# Replacements in a nanobody against Spo0A

The target was a sporulation initiation factor Spo0A C-terminal domain-containing protein from Eubacteriales.

Target sequence: MMTNKIYGLLSSLGITANYAGFFYVADAVSMAFSDTGNLLLVTKRLYPQIAKRYNTSAKNVERNIRTIINVAWENNPQLLVDLAQNPLPCKPTPSEFIAILTISLLHSESA

Starting nanobody, numbered sequentially along the chain: QVQLVETGGGLVQPGGSLRLSCAASGFNFEETIMGWARQVPGKGLEWVSYIFPYDFQMYQDSVKGRFTISRDNAKSTVYLQMNSLKPEDTAVYYCATVMPGTDGGAIFASWGQGTQVTVSS

Predicted structure:
Amino acid sequence: MMTNKIYGLLSSLGITANYAGFFYVADAVSMAFSDTGNLLLVTKRLYPQIAKRYNTSAKNVERNIRTIINVAWENNPQLLVDLAQNPLPCKPTPSEFIAILTISLLHSESA
Amino acid sequence: QVQLVETGGGLVQPGGSLRLSCAASGFNFEETIMGWARQVPGKGLEWVSYIFPYDFQMYQDSVKGRFTISRDNAKSTVYLQMNSLKPEDTAVYYCATVMPGTDGGAIFASWGQGTQVTVSS
């Protein structure tokens, strides 16, 4: 189940269902996995759809994703660096984070 | 209306086991994230475990390898098997539904009355 793989990846980064951003990133990655064009349109497409689903704002969605990026970077930065296919010299942006997770899952599915 | 009823608590010696049950009604159980939280004496409420639709499980580090969460969608019931119990596991255990909150955290949207677990020699 792809959603369980997304949950497992977030859990390994120290992100649990305690964070609202957990739900937001899981949705973002799921949508991007289904249609990778969404990675080019995170602010314009993903955030509004997630915000509508959870009855919140796109600004709040992004803020909560930044919070879990901080947690992931503090908890297991090496795992996040390893998942990135390119050098990751500092904490990723929300768009980079979603892309890193999505691409990692796409590669694992083709193996 | 949402109802959650916890059972299975009790007094047990260190190293012992208990199995908690949570009977749920009044909502779409099989599509809901369920969890266990505990109220430790003199401390705040802390999460213990979550179980997702399709049985993905999460555990707090202090209980990994000792506790197992499970669900039975046909009976609308969540279980927590607690093995190798320690005195620090003493708490009131609550079954809850879990959803994202509006202010940055997840919330336990509904929960039951709780069941006391006491681990003492």
């Amino acid at each position: 189940m792809m959603t369980n793989k997304i949950y497992g990846l977030l859990s390994s980064l120290g992100i649990t269902a305690n964070y609202a951003g957990f739900f937001y990133v899981a949705d973002a990655v799921s949508m991007a996995f289904s249609d990778t064009g969404n990675l080019l349109l995170v602010t314009k497409r993903l955030y509004p759809q997630i915000a509508k689903r959870y009855n919140t704002s796109a600004k709040n969605v992004e803020r909560n994703i930044r919070t879990i990026i901080n947690v992931a970077w503090e908890n297991n930065p090496q795992l996040l660096v390893d998942l990135a296919q390119n050098p990751l010299p500092c904490k990723p942006t929300p768009s980079e984070f979603i892309a890193i997770l999505t691409i990692s899952l796409l590669h694992s599915e083709s193996a | 209306q949402v109802q959650l009823v916890e059972t299975g608590g009790g007094l047990v010696q260190p190293g012992g086991s208990l199995r908690l049950s949570c009977a749920a009604s009044g909502f779409n159980f099989e599509e809901t994230i369920m969890g266990w939280a505990r109220q430790v004496p003199g401390k705040g409420l802390e999460w213990v475990s979550y179980i997702f639709p399709y049985d993905f499980q999460m555990y707090q580090d202090s209980v990994k390898g000792r506790f197992t969460i499970s669900r039975d969608n046909a009976k609308s019931t969540v279980y927590l098997q607690m093995n190798s119990l320690k005195p620090e596991d003493t708490a009131v255990y609550y079954c809850a539904t879990v959803m994202p909150g509006t202010d940055g955290g997840a919330i336990f949207a509904s929960w039951g009355q709780g069941t006391q677990v006491t681990v003492s020699s």

No experiments stand behind these structures and binding outcomes; all are predictions.

## Tyr54 to Phe, Pro100 to Val

In the starting nanobody, the first parent, Tyr54 of CDR2 lay against target Met1 and made a backbone hydrogen bond to Asn4. Pro100 of CDR3 rested on the target's Ala20, Phe23 and Tyr54. With both replaced, predicted binding deteriorated. The mutant had no reliable pose, leaving the cause open, and the parent was kept.

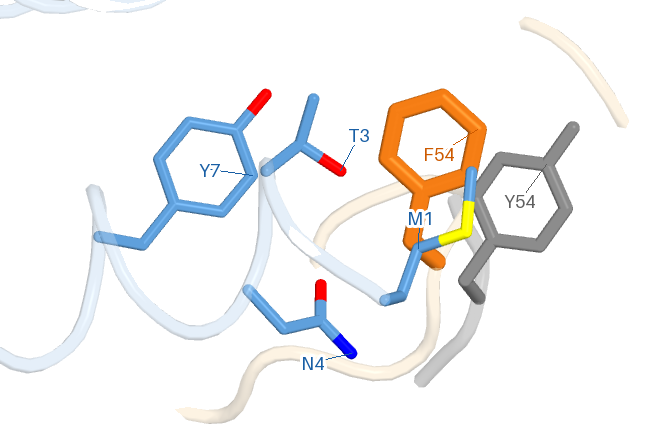
Binder Tyr54 to Phe near target Met1, Asn4 and Tyr7, with the old side chain gray, the new one orange and target residues blue. Dashes in these pictures mark polar contacts in a single prediction; the text goes by what most predictions agree on, which may be fewer bonds.

## Pro100 to Val, Thr102 to Pro

The same Pro100 replacement was paired with one at Thr102, which only grazed target Asn60. The bottom line was poorer predicted binding, again without a dependable pose. Suspicion fell on the shared valine, which might have loosened CDR3 by removing proline's ring.

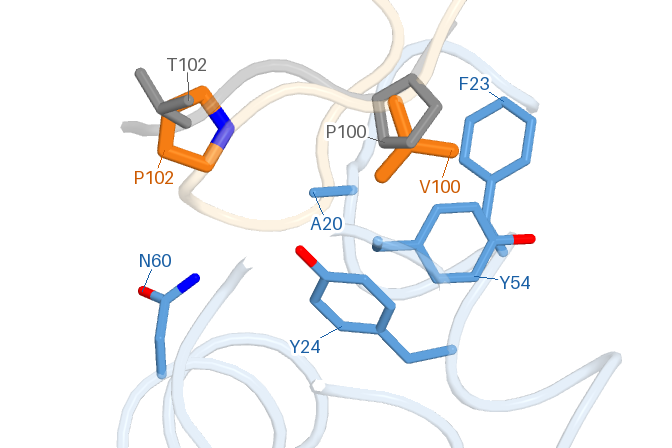
Pro100 to Val and Thr102 to Pro, with target Ala20, Phe23, Tyr54 and Asn60.

## Tyr50 to Glu, Tyr54 to Ser, Phe56 to Met

In CDR2, Tyr50 contacted target Ala17 and hydrogen-bonded to Asn18, Tyr54 met Met1 and Asn4, and Phe56 covered Tyr7 and Gly8. This mutant was predicted to be a far stronger binder and became the parent.

Glu50 kept a bond to Asn18, Ser54 nestled against Asn4 and hydrogen-bonded to it, and Met56 still covered Tyr7 and Gly8. CDR3 also settled differently: Gly104 exchanged its backbone bond to target Ala20 for bonds to Gly21, Phe22 and Phe23, while Thr102 reached Tyr24. Trimming three aromatics may have allowed closer seating, though no single replacement could be credited.

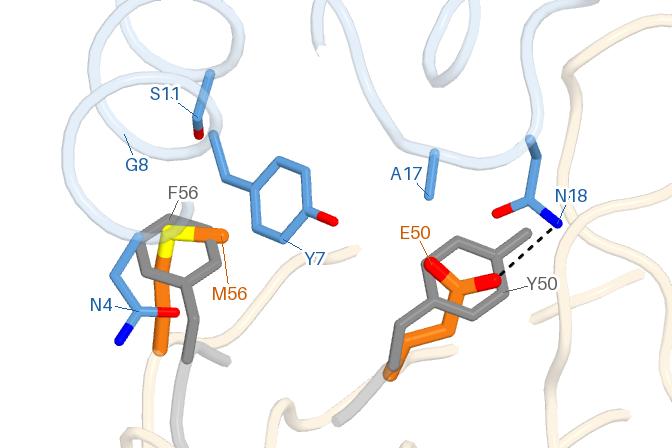
Phe56 to Met and Tyr50 to Glu, with target Tyr7, Gly8, Ala17 and Asn18.

## Ser54 to Tyr, Gly104 to Asp, Gly105 to Asp

Ser54 bonded to target Asn4, Gly104 paired with the backbone from Gly21 to Phe23, and Gly105 skimmed the same loop. As a result of these replacements, predicted affinity fell sharply and no credible pose emerged. Two carboxylates so close to the target's backbone were probably hard to accommodate, although the tyrosine may have contributed.

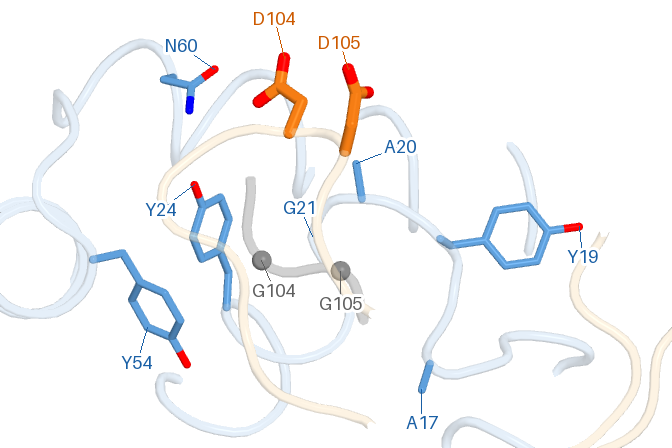
Gly104 to Asp and Gly105 to Asp, with target Tyr19, Ala20 and Gly21.

## Ala106 to Leu, Phe108 to Leu

In CDR3, Ala106 sat against target Ala17 and shared a backbone hydrogen bond with it, while Phe108 brushed Asn18. Set against the parent, the mutant was far inferior in predicted binding and could not be placed with confidence. Leucine may have been too large where the two backbones met.

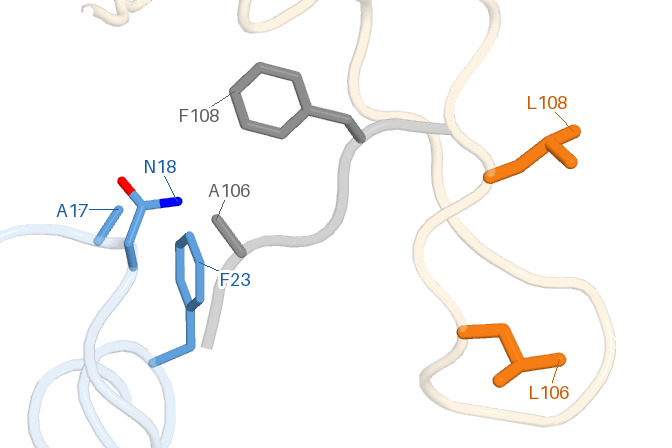
Ala106 to Leu and Phe108 to Leu, with target Ala17, Asn18 and Phe23.

## Asp103 to His, Gly105 to Phe, Phe108 to Leu

Asp103 leaned on target Ala20 and bonded to Gly21, backbone to backbone; Gly105 and Phe108 made only glancing contacts. The prediction was a much worse binder, with no settled pose. A ring at 105 plausibly crowded the target loop, but Leu108, common to this mutant and the previous one, was also suspect.

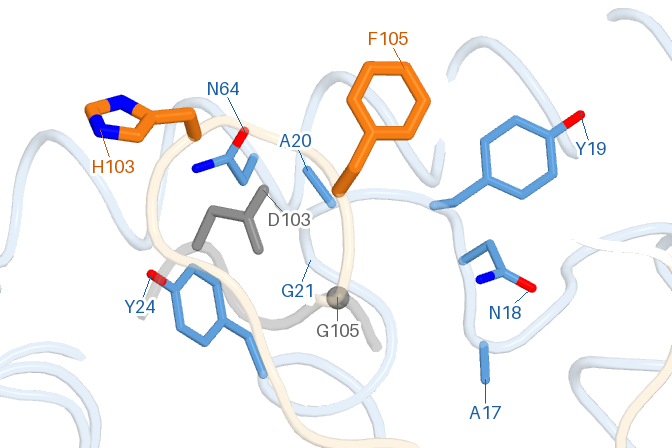
Gly105 to Phe and Asp103 to His, with target Tyr19, Ala20 and Gly21.

## Glu50 to Tyr, Pro53 to Thr, Gly104 to Thr

Glu50 bonded to target Asn18, Pro53 in CDR2 had no consistent partner, and Gly104 held the target's backbone. Predicted binding deteriorated greatly versus the parent.

Tyr50 contacted Ala17 and kept the Asn18 bond, and Thr53 grazed Asn4. Thr104, however, lost glycine's backbone bonds, and Asp103 left Ala20 and Gly21 for target Thr56 and Asn60. A branched side chain at 104 had probably pried CDR3 away.

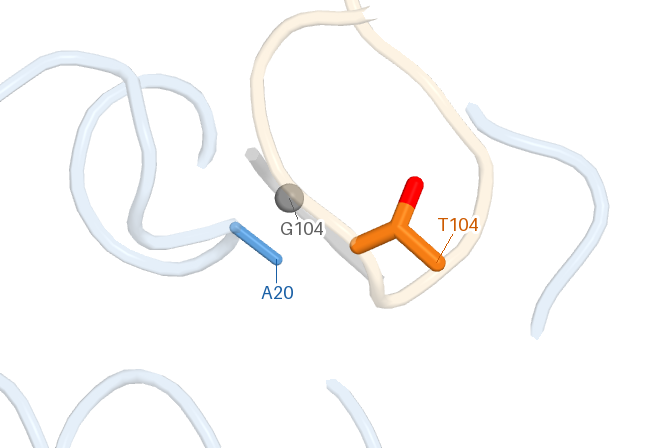
Gly104 to Thr beside target Ala20.

## Ile33 to Phe, Gly101 to Leu

Ile33 of CDR1 packed against target Phe23, and Gly101 of CDR3 lay just within reach of the target's Tyr54. The upshot was much poorer predicted binding and an uncertain pose. Both replacements added bulk, and either could have overfilled the space around those aromatic rings.

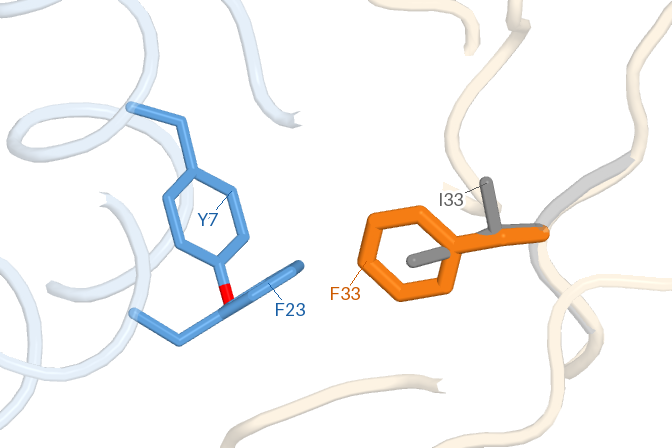
Ile33 to Phe, with target Tyr7 and Phe23.

## Ser54 to Tyr, Met58 to Glu

Ser54 engaged target Asn4, while Met58 of CDR2 spread across Thr16, Ala17 and Phe22. The mutant was computed to be a far weaker binder than its parent, with no trustworthy pose. A charge would be expected to suit methionine's largely nonpolar patch badly, though restoring tyrosine at 54 had now accompanied two losses.

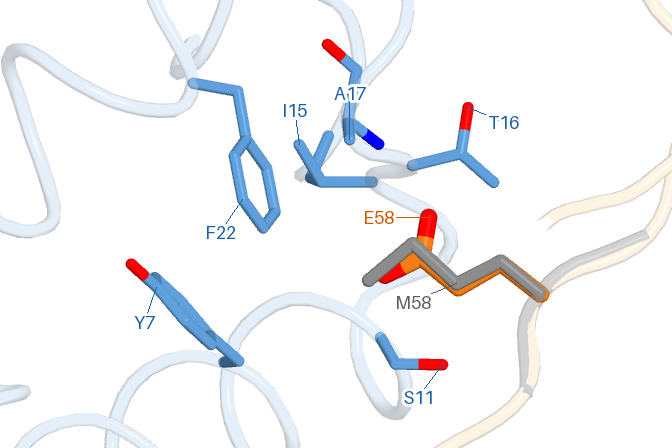
Met58 to Glu, with target Thr16, Ala17 and Phe22.

## Glu50 to Ile, Gly105 to Pro

Glu50 hydrogen-bonded to target Asn18, and Gly105 ran lightly along the loop around Ala20. With these replacements, predicted affinity dropped steeply and the pose was unresolved. Isoleucine's side chain cannot hydrogen-bond, but I suspected the proline more, since it forbids many backbone angles open to glycine.

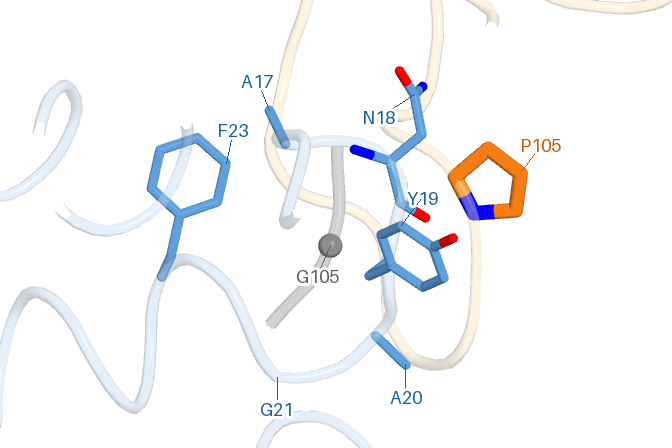
Gly105 to Pro, with target Ala17, Tyr19, Ala20 and Gly21.

## Ser54 to Pro, Thr102 to Phe

Ser54 bonded to target Asn4, and Thr102 made a backbone hydrogen bond to Tyr24. Compared with the parent, modelled binding was far inferior. Without a convincing pose, the loss of serine's hydroxyl could not be separated from the added bulk at 102.

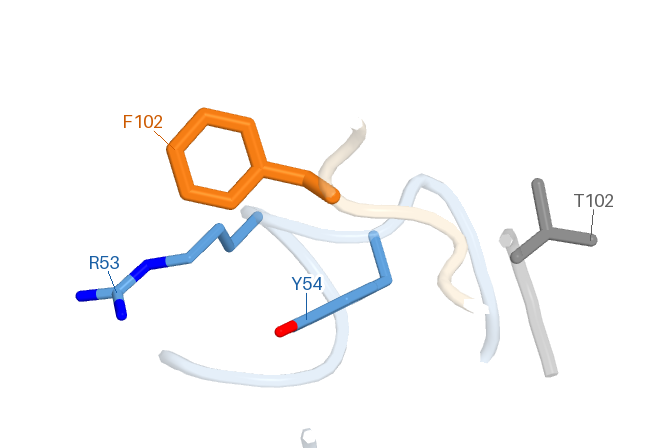
Thr102 to Phe near target Arg53 and Tyr54.

## Ile33 to Met, Glu50 to Tyr

Ile33 rested on target Phe23, and Glu50 bonded to Asn18. The prediction was a better binder, and this mutant became the parent.

Tyr50 lay against Ala17 and Asn18 without the hydrogen bond, while Met33 only brushed Ala17 and Phe23, and Ser54 packed less against Asn4. Covering the target loop with a ring may have been worth more than glutamate's bond, although the methionine could have helped. The result also suggested that Tyr50 had not caused the earlier loss alongside Thr53 and Thr104.

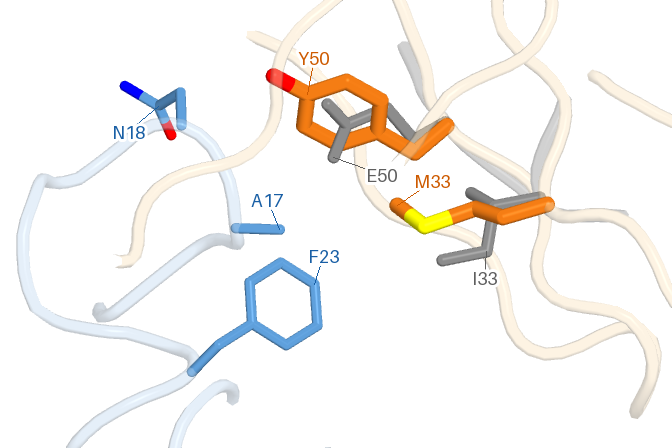
Glu50 to Tyr and Ile33 to Met, with target Ala17, Asn18 and Phe23.

## Tyr50 to Gln, Pro100 to Asp, Gly101 to Thr

Tyr50 covered target Ala17 and Asn18, Pro100 sat against the target's Phe23 and Tyr54, and Gly101 grazed the latter. Predicted binding deteriorated severely, leaving no reliable pose. Aspartate seemed a poor substitute for proline against two aromatic rings, though its effect was not isolated.

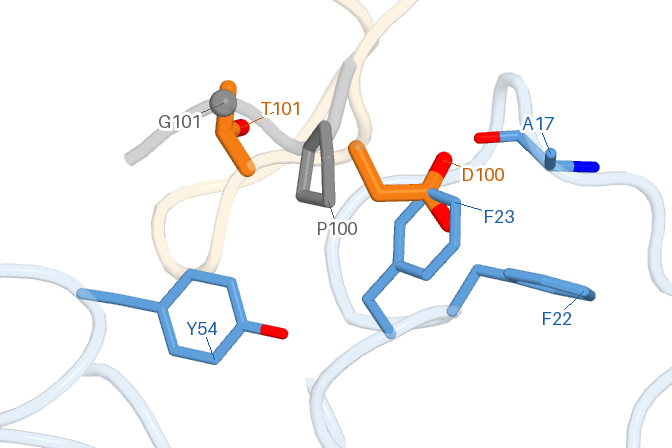
Pro100 to Asp and Gly101 to Thr, with target Phe23 and Tyr54.

## Met56 to Tyr, Thr102 to Pro

Met56 by now packed only on target Tyr7, and Thr102 bonded through its backbone to Tyr24. The net result was improved predicted binding, and both replacements passed into the next parent.

Tyr56 extended along the target helix over Asn4, Tyr7 and Gly8 and hydrogen-bonded to Ser11. Gly8, having no side chain, presumably left room for a flat ring. Pro102 kept the Tyr24 bond and may have stiffened CDR3. Elsewhere, binder Phe52 gained contact with Phe22, and Ser54 added a backbone bond to Asn4. Proline's acceptability here pointed further to Val100 as the earlier liability.

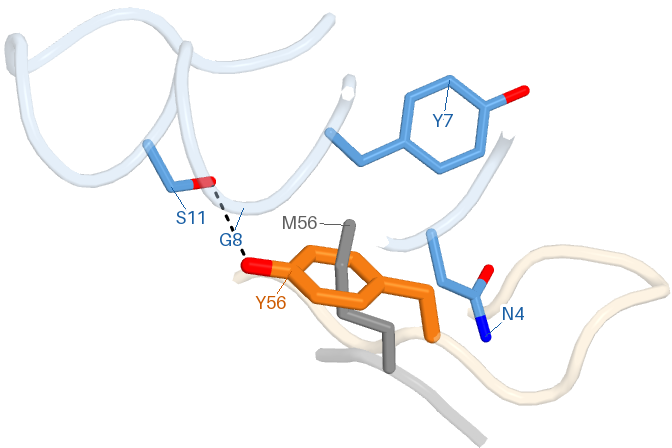
Met56 to Tyr, with target Asn4, Tyr7, Gly8 and Ser11.

## Pro100 to Ser, Ala106 to Val

Pro100 contacted the target's Phe23 and Tyr54, and Ala106 lay tight against Ala17. This mutant was predicted to bind far more weakly than its parent and had no well-defined pose. Serine gave up a rigid nonpolar ring and valine added bulk beside a backbone bond; either could have unseated CDR3.

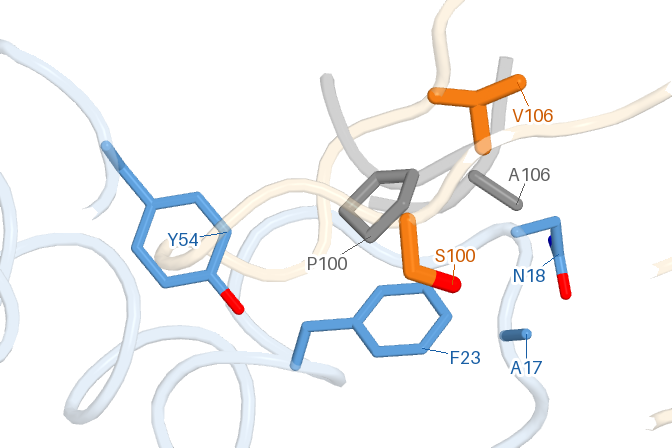
Ala106 to Val and Pro100 to Ser, with target Ala17, Phe23 and Tyr54.

## Tyr56 to Trp, Gly104 to Phe

Tyr56 lay along the target helix, bonded to Ser11, while Gly104 paired with the backbone of Phe22 and Phe23. After these replacements, computed affinity decreased greatly.

Trp56 still covered Asn4, Tyr7 and Gly8 but lost the Ser11 bond, and Phe104 merely grazed Ala20. The pose shifted, taking Met33 and Phe52 off target Phe23, and framework Trp47 off Thr16. Bulk at 104 was the likelier source of the displacement.

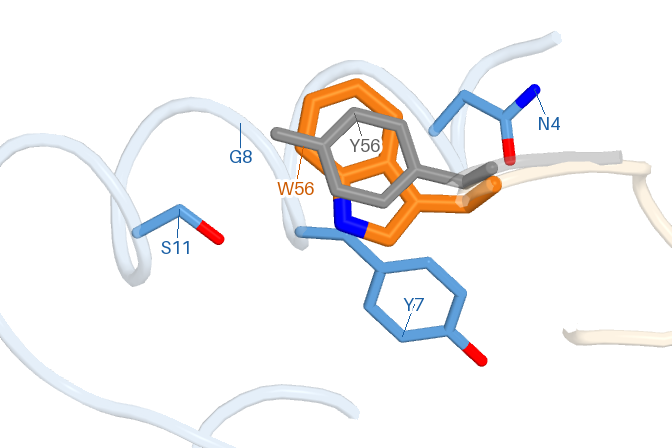
Tyr56 to Trp, with target Asn4, Tyr7, Gly8 and Ser11.

## Met33 to Phe, Tyr56 to Phe, Pro102 to Thr

Met33 contacted target Phe23, Tyr56 bonded to Ser11 from its place on the helix, and Pro102 bonded to Tyr24. Against the parent, predicted binding was far inferior, with no credible pose. Phe56 and Thr102 had both occurred in well-seated designs, so crowding by Phe33 seemed the most likely cause.

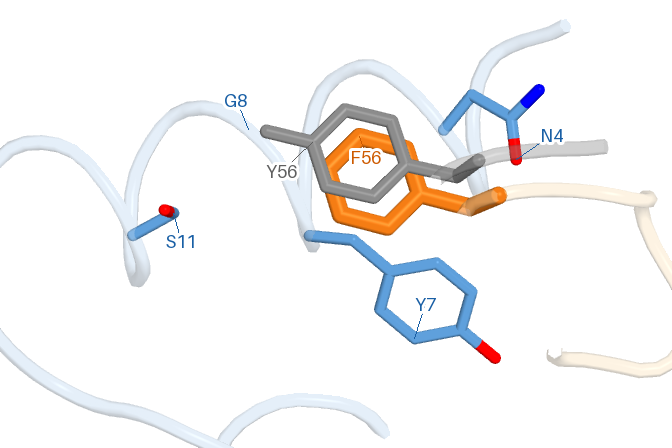
Tyr56 to Phe, with target Asn4, Tyr7, Gly8 and Ser11.

## Phe52 to Leu, Tyr56 to Phe

Phe52 of CDR2 sat among the target's Tyr7, Phe22 and Phe23, and Tyr56 spanned the helix from Asn4 to Ser11. The prediction was a worse binder.

Leu52 reached only Tyr7. Phe56 lay against Tyr7, Gly8 and Ser11 but, lacking a hydroxyl, made no hydrogen bond. Thinner aromatic packing and the missing bond could each have contributed.

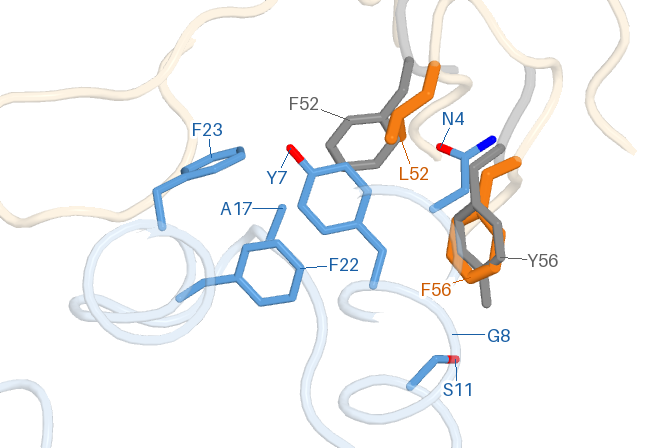
Tyr56 to Phe and Phe52 to Leu, with target Tyr7, Ser11, Phe22 and Phe23.

## Gly104 to Thr, Gly105 to Ser

Gly104 bonded to the backbone of target Phe22 and Phe23, and Gly105 skimmed the adjoining loop. Predicted binding deteriorated markedly versus the parent.

Thr104 bonded to Ala20 instead and Ala106 to Asn18, much as in the starting design, while Ser105 made only light contact. Phe52 lost Phe23, Ser54 lost its backbone bond to Asn4, and Tyr56 lost its bond to Ser11. Even modest side chains here apparently prevented the closer fit.

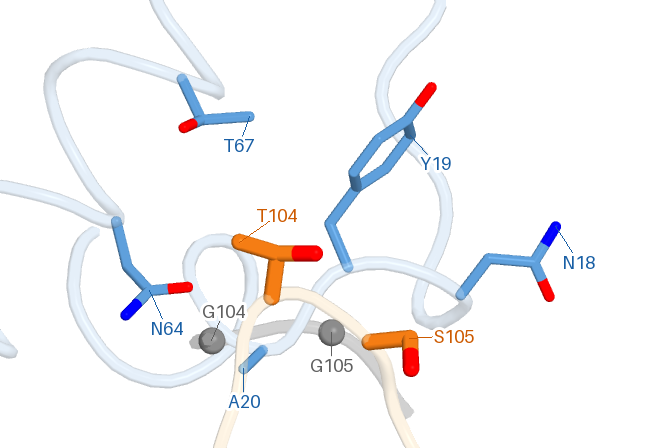
Gly104 to Thr and Gly105 to Ser, with target Asn18, Tyr19 and Ala20.

## What the target wants from a binder

The best design carried Ile33 to Met, Tyr54 to Ser, Phe56 to Tyr and Thr102 to Pro, with position 50 back at tyrosine. It was predicted to bind far better than the start, through a confidently modelled interface.

Final sequence: QVQLVETGGGLVQPGGSLRLSCAASGFNFEETMMGWARQVPGKGLEWVSYIFPSDYQMYQDSVKGRFTISRDNAKSTVYLQMNSLKPEDTAVYYCATVMPGPDGGAIFASWGQGTQVTVSS

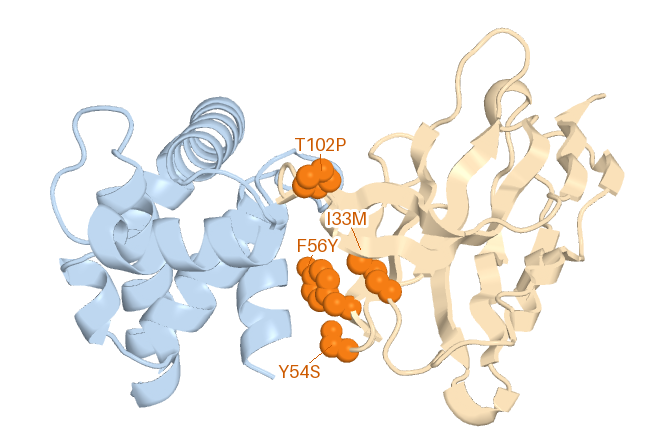
The final complex, with the target pale blue, the binder pale orange and side chains that differ from the start as orange spheres.

Along the target helix, the predictions favored a small polar residue at binder position 54 for Asn4, and tyrosine at 56 to cover Gly8 and bond to Ser11. Around the target's aromatic rings they favored nonpolar partners: Phe52 for Tyr7, Phe22 and Phe23, Met33 for Phe23, Met58 for Phe22, and Pro100 for Phe23 and Tyr54. Binder Trp47 and Tyr50 together covered target Thr16 to Asn18.

CDR3 gripped largely through backbone hydrogen bonds, made by Pro102, Asp103, Gly104 and Ala106. Beside the target loop, the predictions favored keeping glycine at 104 and 105 and alanine at 106. They argued against bulk at those positions, phenylalanine at 33, charge at 58 and any loss of Pro100. Every mutant combined replacements, so these preferences remained inferences, best supported at Gly104, where each change accompanied a large predicted loss.